Q: An arginine juts from a strand of our target, the anti-anti-sigma factor from Saccharopolyspora, and pairs with an aspartate on an antibody Fv. Here are the sequences.

Target: MVSNADSPGPVPPQRGGSRRAPGPAPGALRVRVFQPGEGVVVVQVEGELDLAARNLLTGPLNEQLEAAVTVLVLDLSHVTFINSEGAAALVEARRLAEGRRTELVLVSSRAVDRLLRLLELTGRFNYAAREESSAR

Starting Fv: VH: QVQLVESGGGVVQPGRSLRLSCAASGFTLSDYNMHWVRQTTGKGLEWVAIILYGIDLKYYADSVKGRLTISRDNSKNTLYLQMNSLRVEDTALYYCARDMGYVITDNDEESIWGQGTMVTVSS VL: DIQMTQSPSTLSASVGDRVTITCRASQSAKDDLAWYQQKPGKAPNLLIYKASSLQSGVPSRFSGSGSGTEFTLTISSLQPDDFATYYCQQEKGTITFGQGTRVEIK

Predicted complex (target, then binder):
């Protein structure tokens, strides 16, 4: 229904025989941006958030932090790896949002939670409630 | 094969409630943003609600806020639309739809719709 | 919200005709515009996303163009399977659809 992302490159053979063009290389950062409601922008991120990927995130964030945006949801739930450069990108995102009086809300992942905890940055961010497994 | 099947529609009186279900097969529902979209001859296609993948963030069209609630049960791979305080103008064919996932290539991820379930609100 | 207005509302055409449908946005949708085809009794099918990108499996006679506030869907040579209703949809803001264009046999 809603569309668009870039195709970074060939997928390794282990994905099997597809009749379609290969998907992105494993670990490539993918970013999708949309506005589901007034004043709310959602940025969904998948893959690895490191130094090389940092610039790909910064541009979309700057474009989306217009005066009319009051909440920016940064969805990292499909981020599979993050290092200290990735964490620095998240801190920069928070700084940009504060400068524009936009509330930054993170949706985290296990990789992101773990790294932020190790770097003692967990308290620097506001978090959305994450849908938990409801196993009985 | 990837499929969405809606159910739970019917004829109800104004002010009553109804819950629609959307059973997903061939993919994990919580990996995708999921939508409800409704259609009438008068207004055509109208987006109703979205629930974001992997999290409990939900957004609604103004016409349904406070009355309709999107949710999902990941253990049943099923999306829901709880419809309360129904009005005549809620009469429509209701589709669930899988958003395009993260597009790896132009042709790997598809927007998938169910066939719809009819809700008629009349007195 | 960004409102989408399609024209024409109904279009009569013959097999082989070049068909053009226009969608106008009340404010810029940049290139965040999709086109859908819907046949009676069926769900909508995605044809074009990001204004001009052809969805997999869609015949090459379909093309999309435009950006900002004006978008066009073109069918270069209408086939019997193309008689349907077409909708544009934007996602730059809160999702909205055009009111539809019904393409009929002349």
């Amino acid at each position: 229904m809603v569309s668009n992302a870039d195709s970074p490159g060939p997928v390794p053979p282990q994905r099997g025989g597809s009749r379609r063009a290969p998907g992105p290389a494993p670990g490539a950062l993918r970013v999708r941006v949309f506005q589901p409601g007034e004043g709310v922008v959602v940025v969904q991120v998948e893959g690895e958030l490191d130094l090389a990927a940092r610039n790909l995130l910064t541009g979309p964030l700057n474009e989306q932090l217009e005066a009319a945006v009051t909440v920016l949801v940064l969805d990292l739930s499909h981020v599979t790896f993050i290092n200290s450069e990735g964490a620095a990108a998240l801190v920069e995102a928070r700084r940009l949002a504060e400068g524009r009086r936009t509330e930054l809300v993170l949706v985290s992942s296990r990789a992101v939670d773990r790294l932020l905890r190790l770097l003692e940055l967990t308290g620097r961010f506001n978090y959305a409630a994450r849908e938990e497994s409801s196993a009985r | 094969q990837v499929q969405l099947v809606e159910s739970g529609g019917g004829v109800v009186q104004p002010g009553r409630s109804l819950r629609l279900s959307c059973a997903a097969s061939g993919f994990t529902l919580s990996d995708y943003n999921m939508h409800w979209v409704r259609q009438t001859t008068g207004k055509g296609l109208e987006w109703v609600a979205i629930i974001l993948y992997g999290i409990d963030l939900k957004y609604y069209a103004d016409s349904v806020k406070g009355r309709l609630t999107i949710s999902r049960d990941n253990s049943k791979n099923t999306l829901y639309l709880q419809m309360n305080s129904l009005r005549v103008e809620d009469t429509a064919l209701y589709y669930c739809a899988r958003d395009m996932g993260y597009v790896i290539t132009d042709n790997d991820e598809e927007s998938i719709w169910g066939q719809g379930t009819m809700v008629t609100v009349s007195s | 919200d960004i409102q989408m207005t399609q024209s024409p509302s109904t279009l009569s055409a013959s097999v082989g005709d070049r068909v053009t449908i226009t969608c106008r946005a009340s404010q810029s949708a940049k290139d965040d515009l999709a086109w859908y085809q819907q046949k009676p009794g069926k769900a909508p099918n995605l044809l074009i996303y990001k204004a001009s990108s052809l969805q997999s499996g869609v015949p090459s006679r379909f093309s999309g163009s435009g950006s900002g506030t004006e978008f066009t869907l073109t069918i270069s040579s209408l086939q019997p399977d193309d008689f349907a209703t077409y909708y544009c949809q934007q996602e730059k803001g809160t999702i909205t659809f055009g009111q539809g264009t019904r393409v009929e046999i002349k």

How do they fit together?

A: That arginine is target Arg32, and its partner is heavy-chain Asp99, numbering each chain sequentially rather than by an antibody scheme. Heavy-chain CDR-H2 covers target Phe34, Val42, Gln44, His78 and Val107, while light-chain CDR-L3 meets target Gln35. All structures and binding effects here are computed predictions, not laboratory measurements. Each trial is compared with the baseline, the best design so far.

Q: Heavy-chain Asp106, in CDR-H3, has no stable contact with the target. Should I expect Asp106→Pro to boost binding?

A: Yes, a boost is likely, and this becomes the baseline. The pose shifts, but proline makes no lasting contact either. It may stiffen the loop, though contacts don't explain the gain.

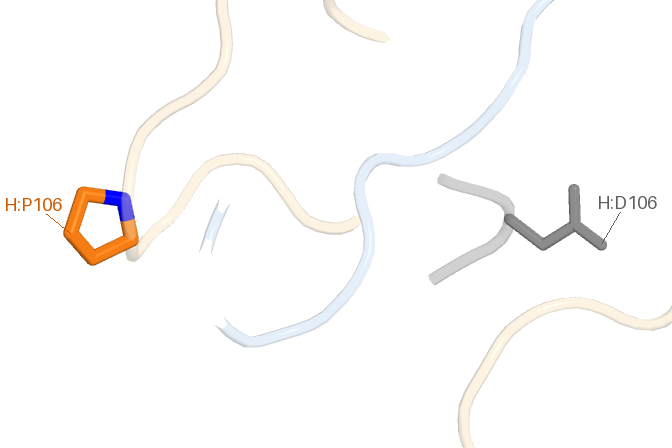
Heavy-chain Asp106→Pro, with the old side chain gray, the new one orange and no target residue (blue in these close-ups) near enough to draw. Only one of the repeated predictions is pictured each time, with dashes for its possible hydrogen bonds; a bond that most other predictions lack is treated as absent in the text.

Q: Heavy-chain Tyr53, in CDR-H2, rests against target Gln44 and His78. Does Tyr53→Leu hurt binding?

A: Yes, predicted binding suffers badly, and no reliable pose emerges. Leucine may be too short and nonpolar for this polar patch.

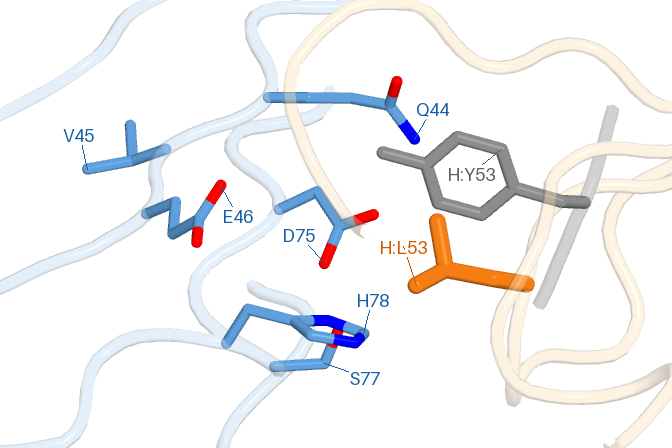
Heavy-chain Tyr53→Leu near target Gln44, Glu46 and His78.

Q: Neither heavy-chain Gly101, in CDR-H3, nor light-chain framework Tyr49 holds a contact. Is binding better after Gly101→Asn/Tyr49→His, or not?

A: Not better; essentially unchanged in the prediction. The pose shifts, with asparagine only grazing target Arg30, Arg32 and Glu46 and histidine finding no steady partner. Heavy-chain Leu57 leaves target Val73.

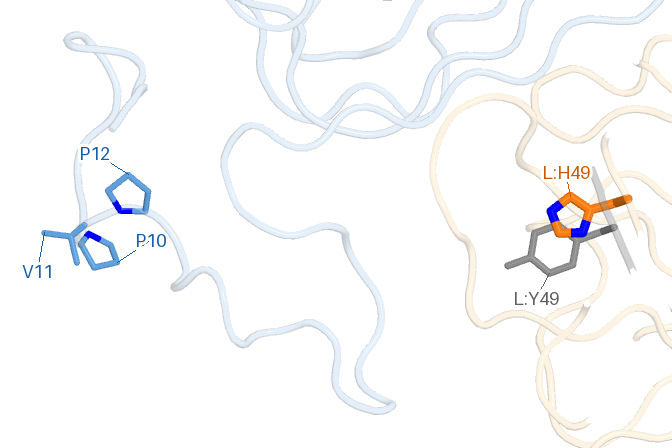
Light-chain Tyr49→His with target Pro10, Val11 and Pro12.

Q: Heavy-chain Val103, in CDR-H3, also lacks a regular partner. Should I expect Val103→Lys to boost binding?

A: No, expect no real change. Lysine finds no partner either, and in the shifted pose light-chain Glu91 loses a salt bridge to target Arg32.

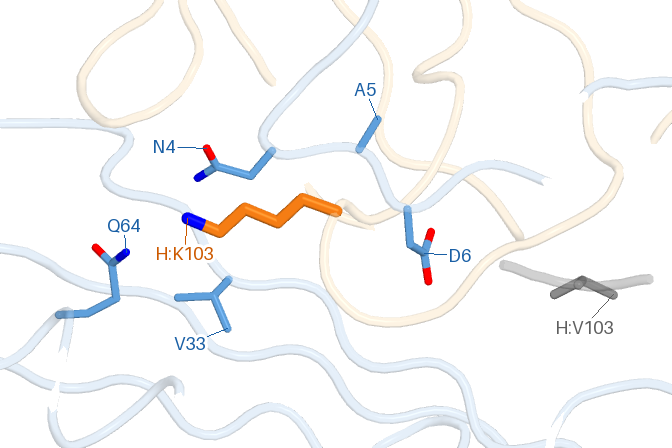
Heavy-chain Val103→Lys with target Asn4, Asp6, Val33 and Gln64.

Q: Heavy-chain Gly54, in CDR-H2, brushes target Ser77, and light-chain Gly93, in CDR-L3, brushes target Gln35. Does Gly54→Arg/Gly93→Phe hurt binding?

A: Yes, the predicted loss is large, with no dependable pose. Bulky side chains may crowd the interface or strain loops that rely on glycine, but neither mutation can be blamed alone.

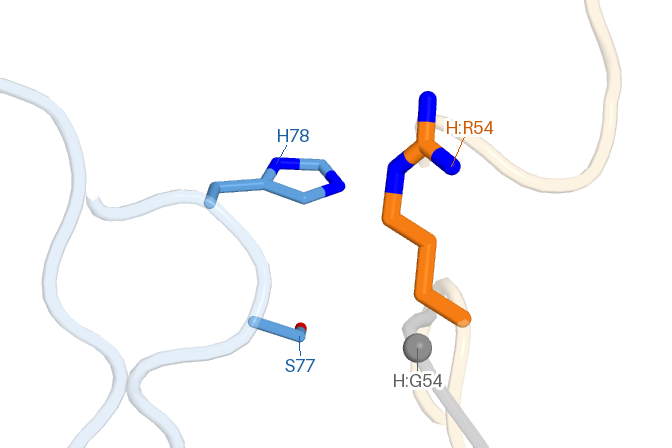
Heavy-chain Gly54→Arg laid onto the earlier pose, beside target Ser77 and His78.

Q: Heavy-chain Tyr53 still lies against target Gln44 and His78, while light-chain Asp32, in CDR-L1, has no settled contact. Is binding better after Tyr53→Arg/Asp32→Tyr, or not?

A: Better, yes, as modelled, and both join the baseline. Arginine keeps the old packing, hydrogen-bonds to the target Val45 backbone and forms salt bridges with target Glu46 and Asp75. The new tyrosine packs against target Gln64 and hydrogen-bonds to it. As the pose shifts, heavy-chain Ile55 reaches target Ala128 and heavy-chain Asn74 hydrogen-bonds to target Glu131. A long, positive side chain plausibly suits the acidic pair, though the two mutations' effects can't be separated.

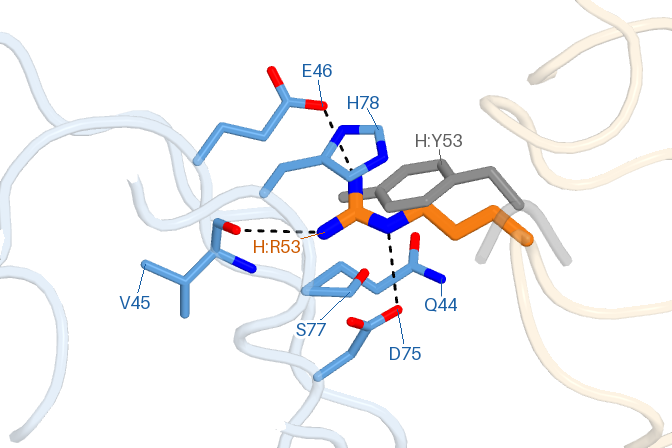
Heavy-chain Tyr53→Arg among target Gln44, Val45, Glu46, Asp75 and His78.

Q: Heavy-chain Tyr102, in CDR-H3, now only skims target Arg32 and Val33. Should I expect Tyr102→Ile to boost binding?

A: Yes, a boost is likely, and it is carried forward. Isoleucine touches just as lightly, but the pose moves. Heavy-chain Thr105 settles against target Arg30 and Val31, and heavy-chain Asp99 gains a backbone hydrogen bond with target Arg32. The Ile55 contact with target Ala128 and the light-chain Tyr32 hydrogen bond disappear. The smaller side chain may let the loop lie closer to the strand.

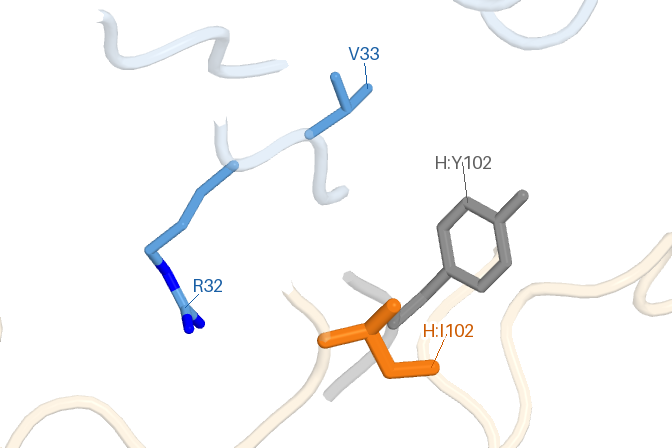
Heavy-chain Tyr102→Ile beside target Arg32 and Val33.

Q: Heavy-chain Ser30, in CDR-H1, has no steady partner, while heavy-chain Asp108, in CDR-H3, forms a salt bridge with target Arg30. Does Ser30→Ile/Asp108→Gly hurt binding?

A: No, predicted binding is essentially unchanged, so the baseline stands. The bridge and the heavy-chain Asp99 backbone bond go, but isoleucine meets target Glu131 and heavy-chain Asn107 leans on target Arg30. Gains and losses may cancel.

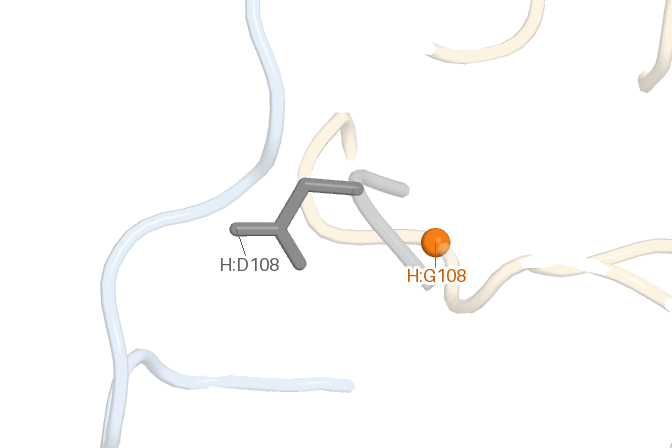
Heavy-chain Asp108→Gly, with no target residue near enough to draw.

Q: Light-chain Lys30, in CDR-L1, lies against target Glu63 and hydrogen-bonds to its backbone. Is binding better after Lys30→Arg, or not?

A: Not better; the prediction is about level. Arginine keeps the packing without the hydrogen bond, and heavy-chain Leu52 leaves target Val42. Either long, positive side chain seems acceptable here.

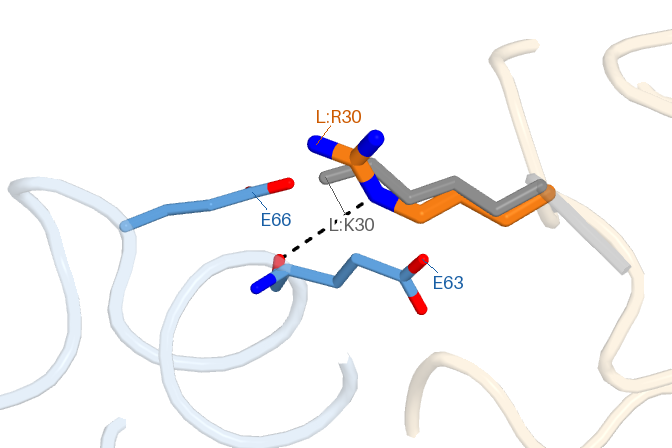
Light-chain Lys30→Arg near target Glu63 and Glu66.

Q: Heavy-chain Asp56, in CDR-H2, sits near the similarly charged target Glu131. Should I expect Asp56→Asn to boost binding?

A: No, expect little change. Asparagine removes the like-charge pairing but hardly touches the glutamate, suggesting that the repulsion costs little.

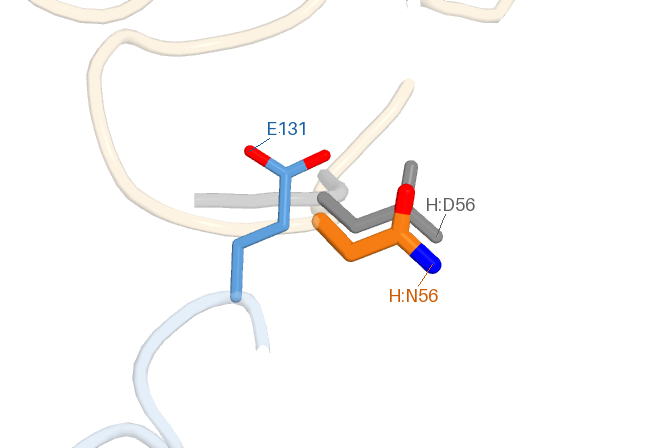
Heavy-chain Asp56→Asn beside target Glu131.

Q: Heavy-chain Ile55, in CDR-H2, nestles against target Val107 and Arg130. Does Ile55→Tyr hurt binding?

A: Yes, it hurts predicted binding severely. Tyrosine adds contacts with target Ala128 and Ala129, but the pose shifts. Heavy-chain Gly54 and Asp99 lose backbone hydrogen bonds with target Glu131 and Arg32, and light-chain Lys30 comes off target Glu63. The ring is probably too large, displacing the binder even as it touches more.

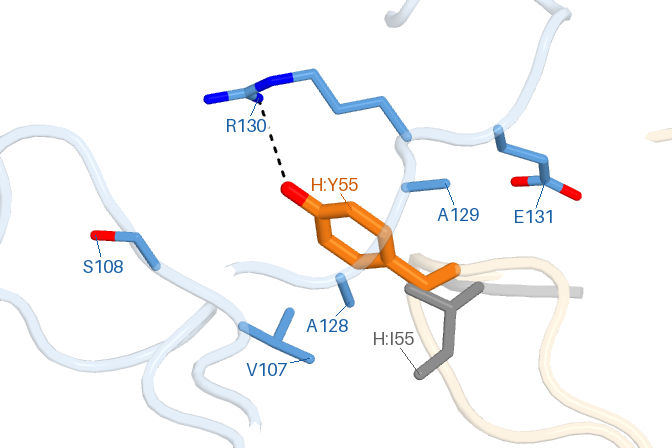
Heavy-chain Ile55→Tyr against target Val107, Ala128, Ala129 and Arg130.

Q: Heavy-chain Arg53 engages target Gln44, Val45, Glu46, Asp75 and His78. Is binding better after Arg53→Pro, or not?

A: Not. It's predicted to be far worse. Proline keeps only the His78 contact, and the shifted pose also breaks the bridge between heavy-chain Asp108 and target Arg30. Like leucine, proline lacks the reach and polar tip of tyrosine or arginine, which may explain both declines.

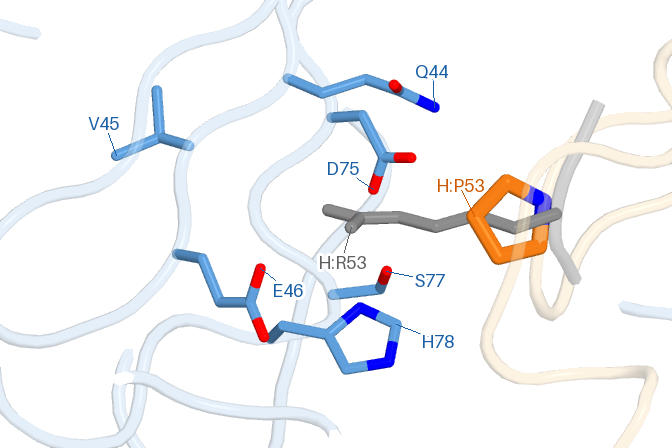
Heavy-chain Arg53→Pro near target Gln44, Glu46, Asp75 and His78.

Q: Light-chain Tyr32 rests on target Gln64, and light-chain Gly93 grazes target Gln35. Should I expect Tyr32→Phe/Gly93→Arg to boost binding?

A: No, expect much the same. Phenylalanine keeps the packing, so the hydroxyl looks dispensable, and arginine only brushes target Gln35 and Glu66. Heavy-chain Ile102 gains a backbone hydrogen bond with target Val33, while light-chain Lys30 stops packing against target Glu63.

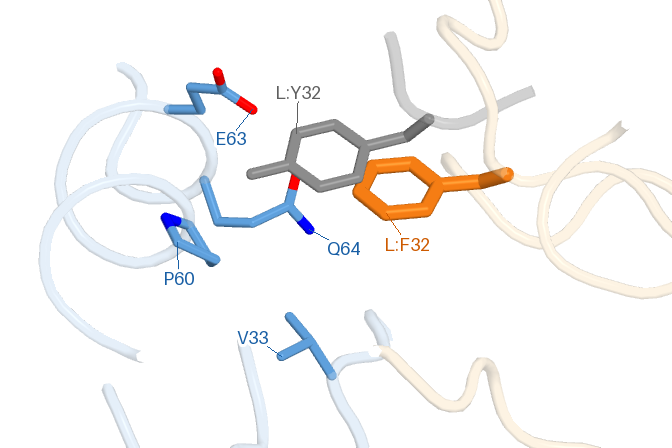
Light-chain Tyr32→Phe with target Val33, Pro60, Glu63 and Gln64.

Q: The baseline keeps light-chain Gly93, just touching target Gln35. Does Gly93→Glu hurt binding?

A: Yes, it hurts predicted binding. Glutamate packs against target Gln35 and light-chain Tyr32 regains its hydrogen bond, but heavy-chain Asp99 loses its backbone bond. Since arginine is tolerated in the paired trial, negative charge near target Glu66 is a likelier cause than size alone.

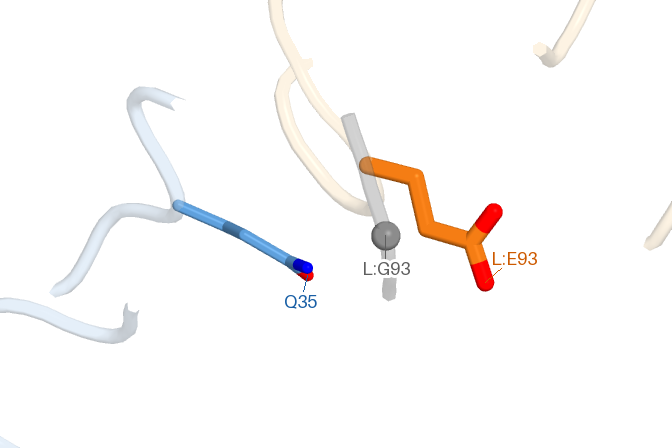
Light-chain Gly93→Glu beside target Gln35.

Q: Heavy-chain Asp108 still bridges to target Arg30. Is binding better after Asp108→Glu, or not?

A: Not better; about the same by prediction. Glutamate merely skims target Pro22 and Arg30, and heavy-chain Glu109 leaves Arg30 too. Together with the glycine result, this suggests the bridge is dispensable.

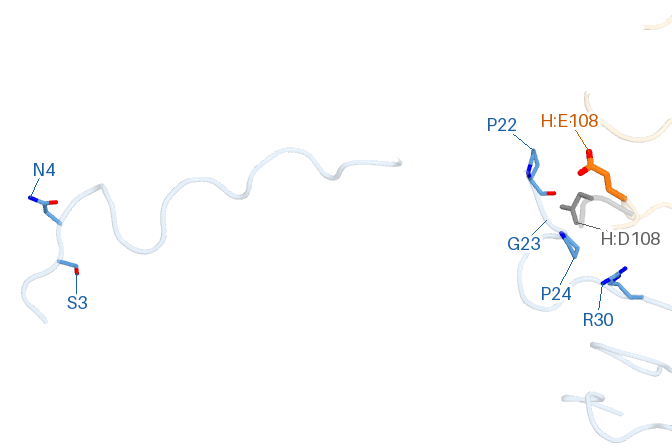
Heavy-chain Asp108→Glu near target Pro22, Pro24 and Arg30.

Q: Heavy-chain Gly101 now grazes target Arg32. Light-chain Lys92, in CDR-L3, lies against target Gln64 and forms a salt bridge with target Glu66. Should I expect Gly101→Gln/Lys92→Gln to boost binding?

A: Yes, a boost is likely, and both enter the baseline. Heavy-chain Gln101 packs against target Arg32 and Phe34, perhaps through reach that the earlier asparagine lacks. Light-chain Gln92 trades the bridge for a hydrogen bond to target Gln64 and a backbone one with target Gln35, while light-chain Tyr32 adds target Val33. These gains seem to outweigh losing the heavy-chain Asp99 backbone bond and bringing heavy-chain Arg53 near the positive target Arg32. Neither mutation earns the credit alone.

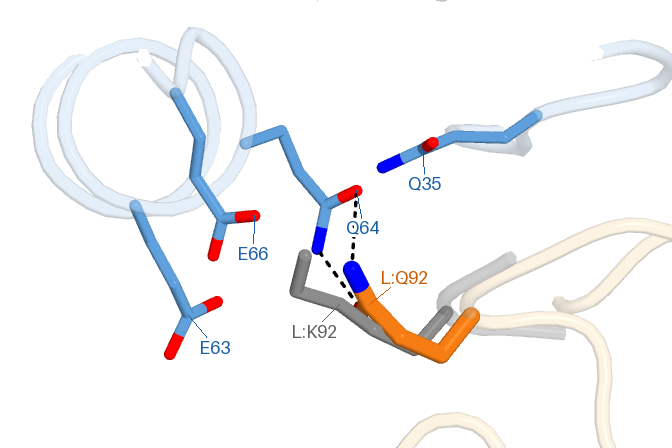
Light-chain Lys92→Gln among target Gln35, Glu63, Gln64 and Glu66.

Q: Heavy-chain Thr28, in CDR-H1, makes no lasting contact. Does Thr28→Phe hurt binding?

A: No, predicted binding is essentially unchanged. The ring finds no steady partner either, so threonine stays.

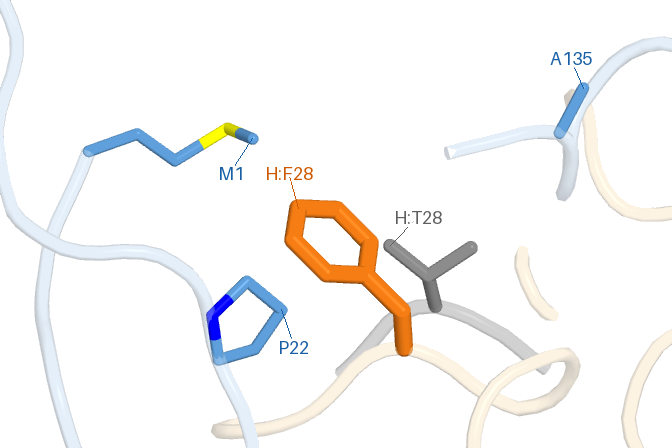
Heavy-chain Thr28→Phe with target Met1, Pro22 and Ala135.

Q: Which design comes out best overall?

A: The one with heavy-chain Tyr53→Arg/Gly101→Gln/Tyr102→Ile/Asp106→Pro and light-chain Asp32→Tyr/Lys92→Gln. It is predicted to bind far better than the start, with a confidently modelled interface.

Its sequence: VH: QVQLVESGGGVVQPGRSLRLSCAASGFTLSDYNMHWVRQTTGKGLEWVAIILRGIDLKYYADSVKGRLTISRDNSKNTLYLQMNSLRVEDTALYYCARDMQIVITPNDEESIWGQGTMVTVSS VL: DIQMTQSPSTLSASVGDRVTITCRASQSAKDYLAWYQQKPGKAPNLLIYKASSLQSGVPSRFSGSGSGTEFTLTISSLQPDDFATYYCQQEQGTITFGQGTRVEIK

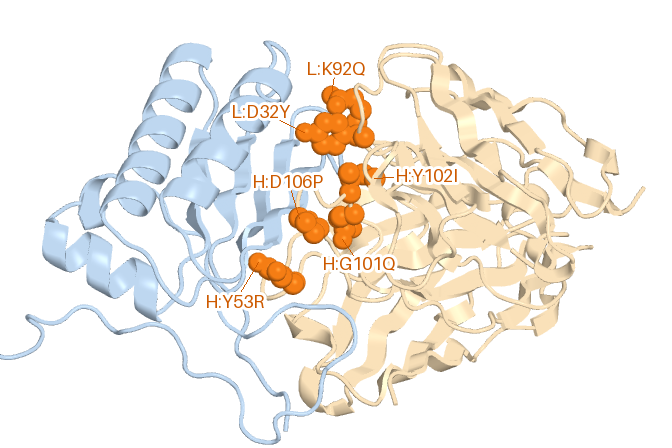
The final complex, with the target pale blue, the binder pale orange and the mutated side chains as orange spheres.

Q: So what does this target want from a binder?

A: The predictions favor a long, polar-tipped residue at heavy-chain 53, with arginine reaching target Glu46 and Asp75, and a compact hydrophobic one at heavy-chain 55 against target Val107. They favor CDR-H3 lying along target Arg30 to Phe34: Asp99 pairs with target Arg32, Gln101 adds packing, and Ile104 and Thr105 hydrogen-bond to the target Val31 backbone. Isoleucine at heavy-chain 102 and proline at 106 seem to help indirectly. Around target Glu63 and Gln64, the favored design offers a positive side chain at light-chain 30, an aromatic ring at 32 and a hydrogen-bonding amide at 92.

They argue against leucine or proline at heavy-chain 53, tyrosine at heavy-chain 55, glutamate at light-chain 93, and combining arginine at heavy-chain 54 with phenylalanine at light-chain 93. Extra local contact is worth little if it disturbs the rest of the fit.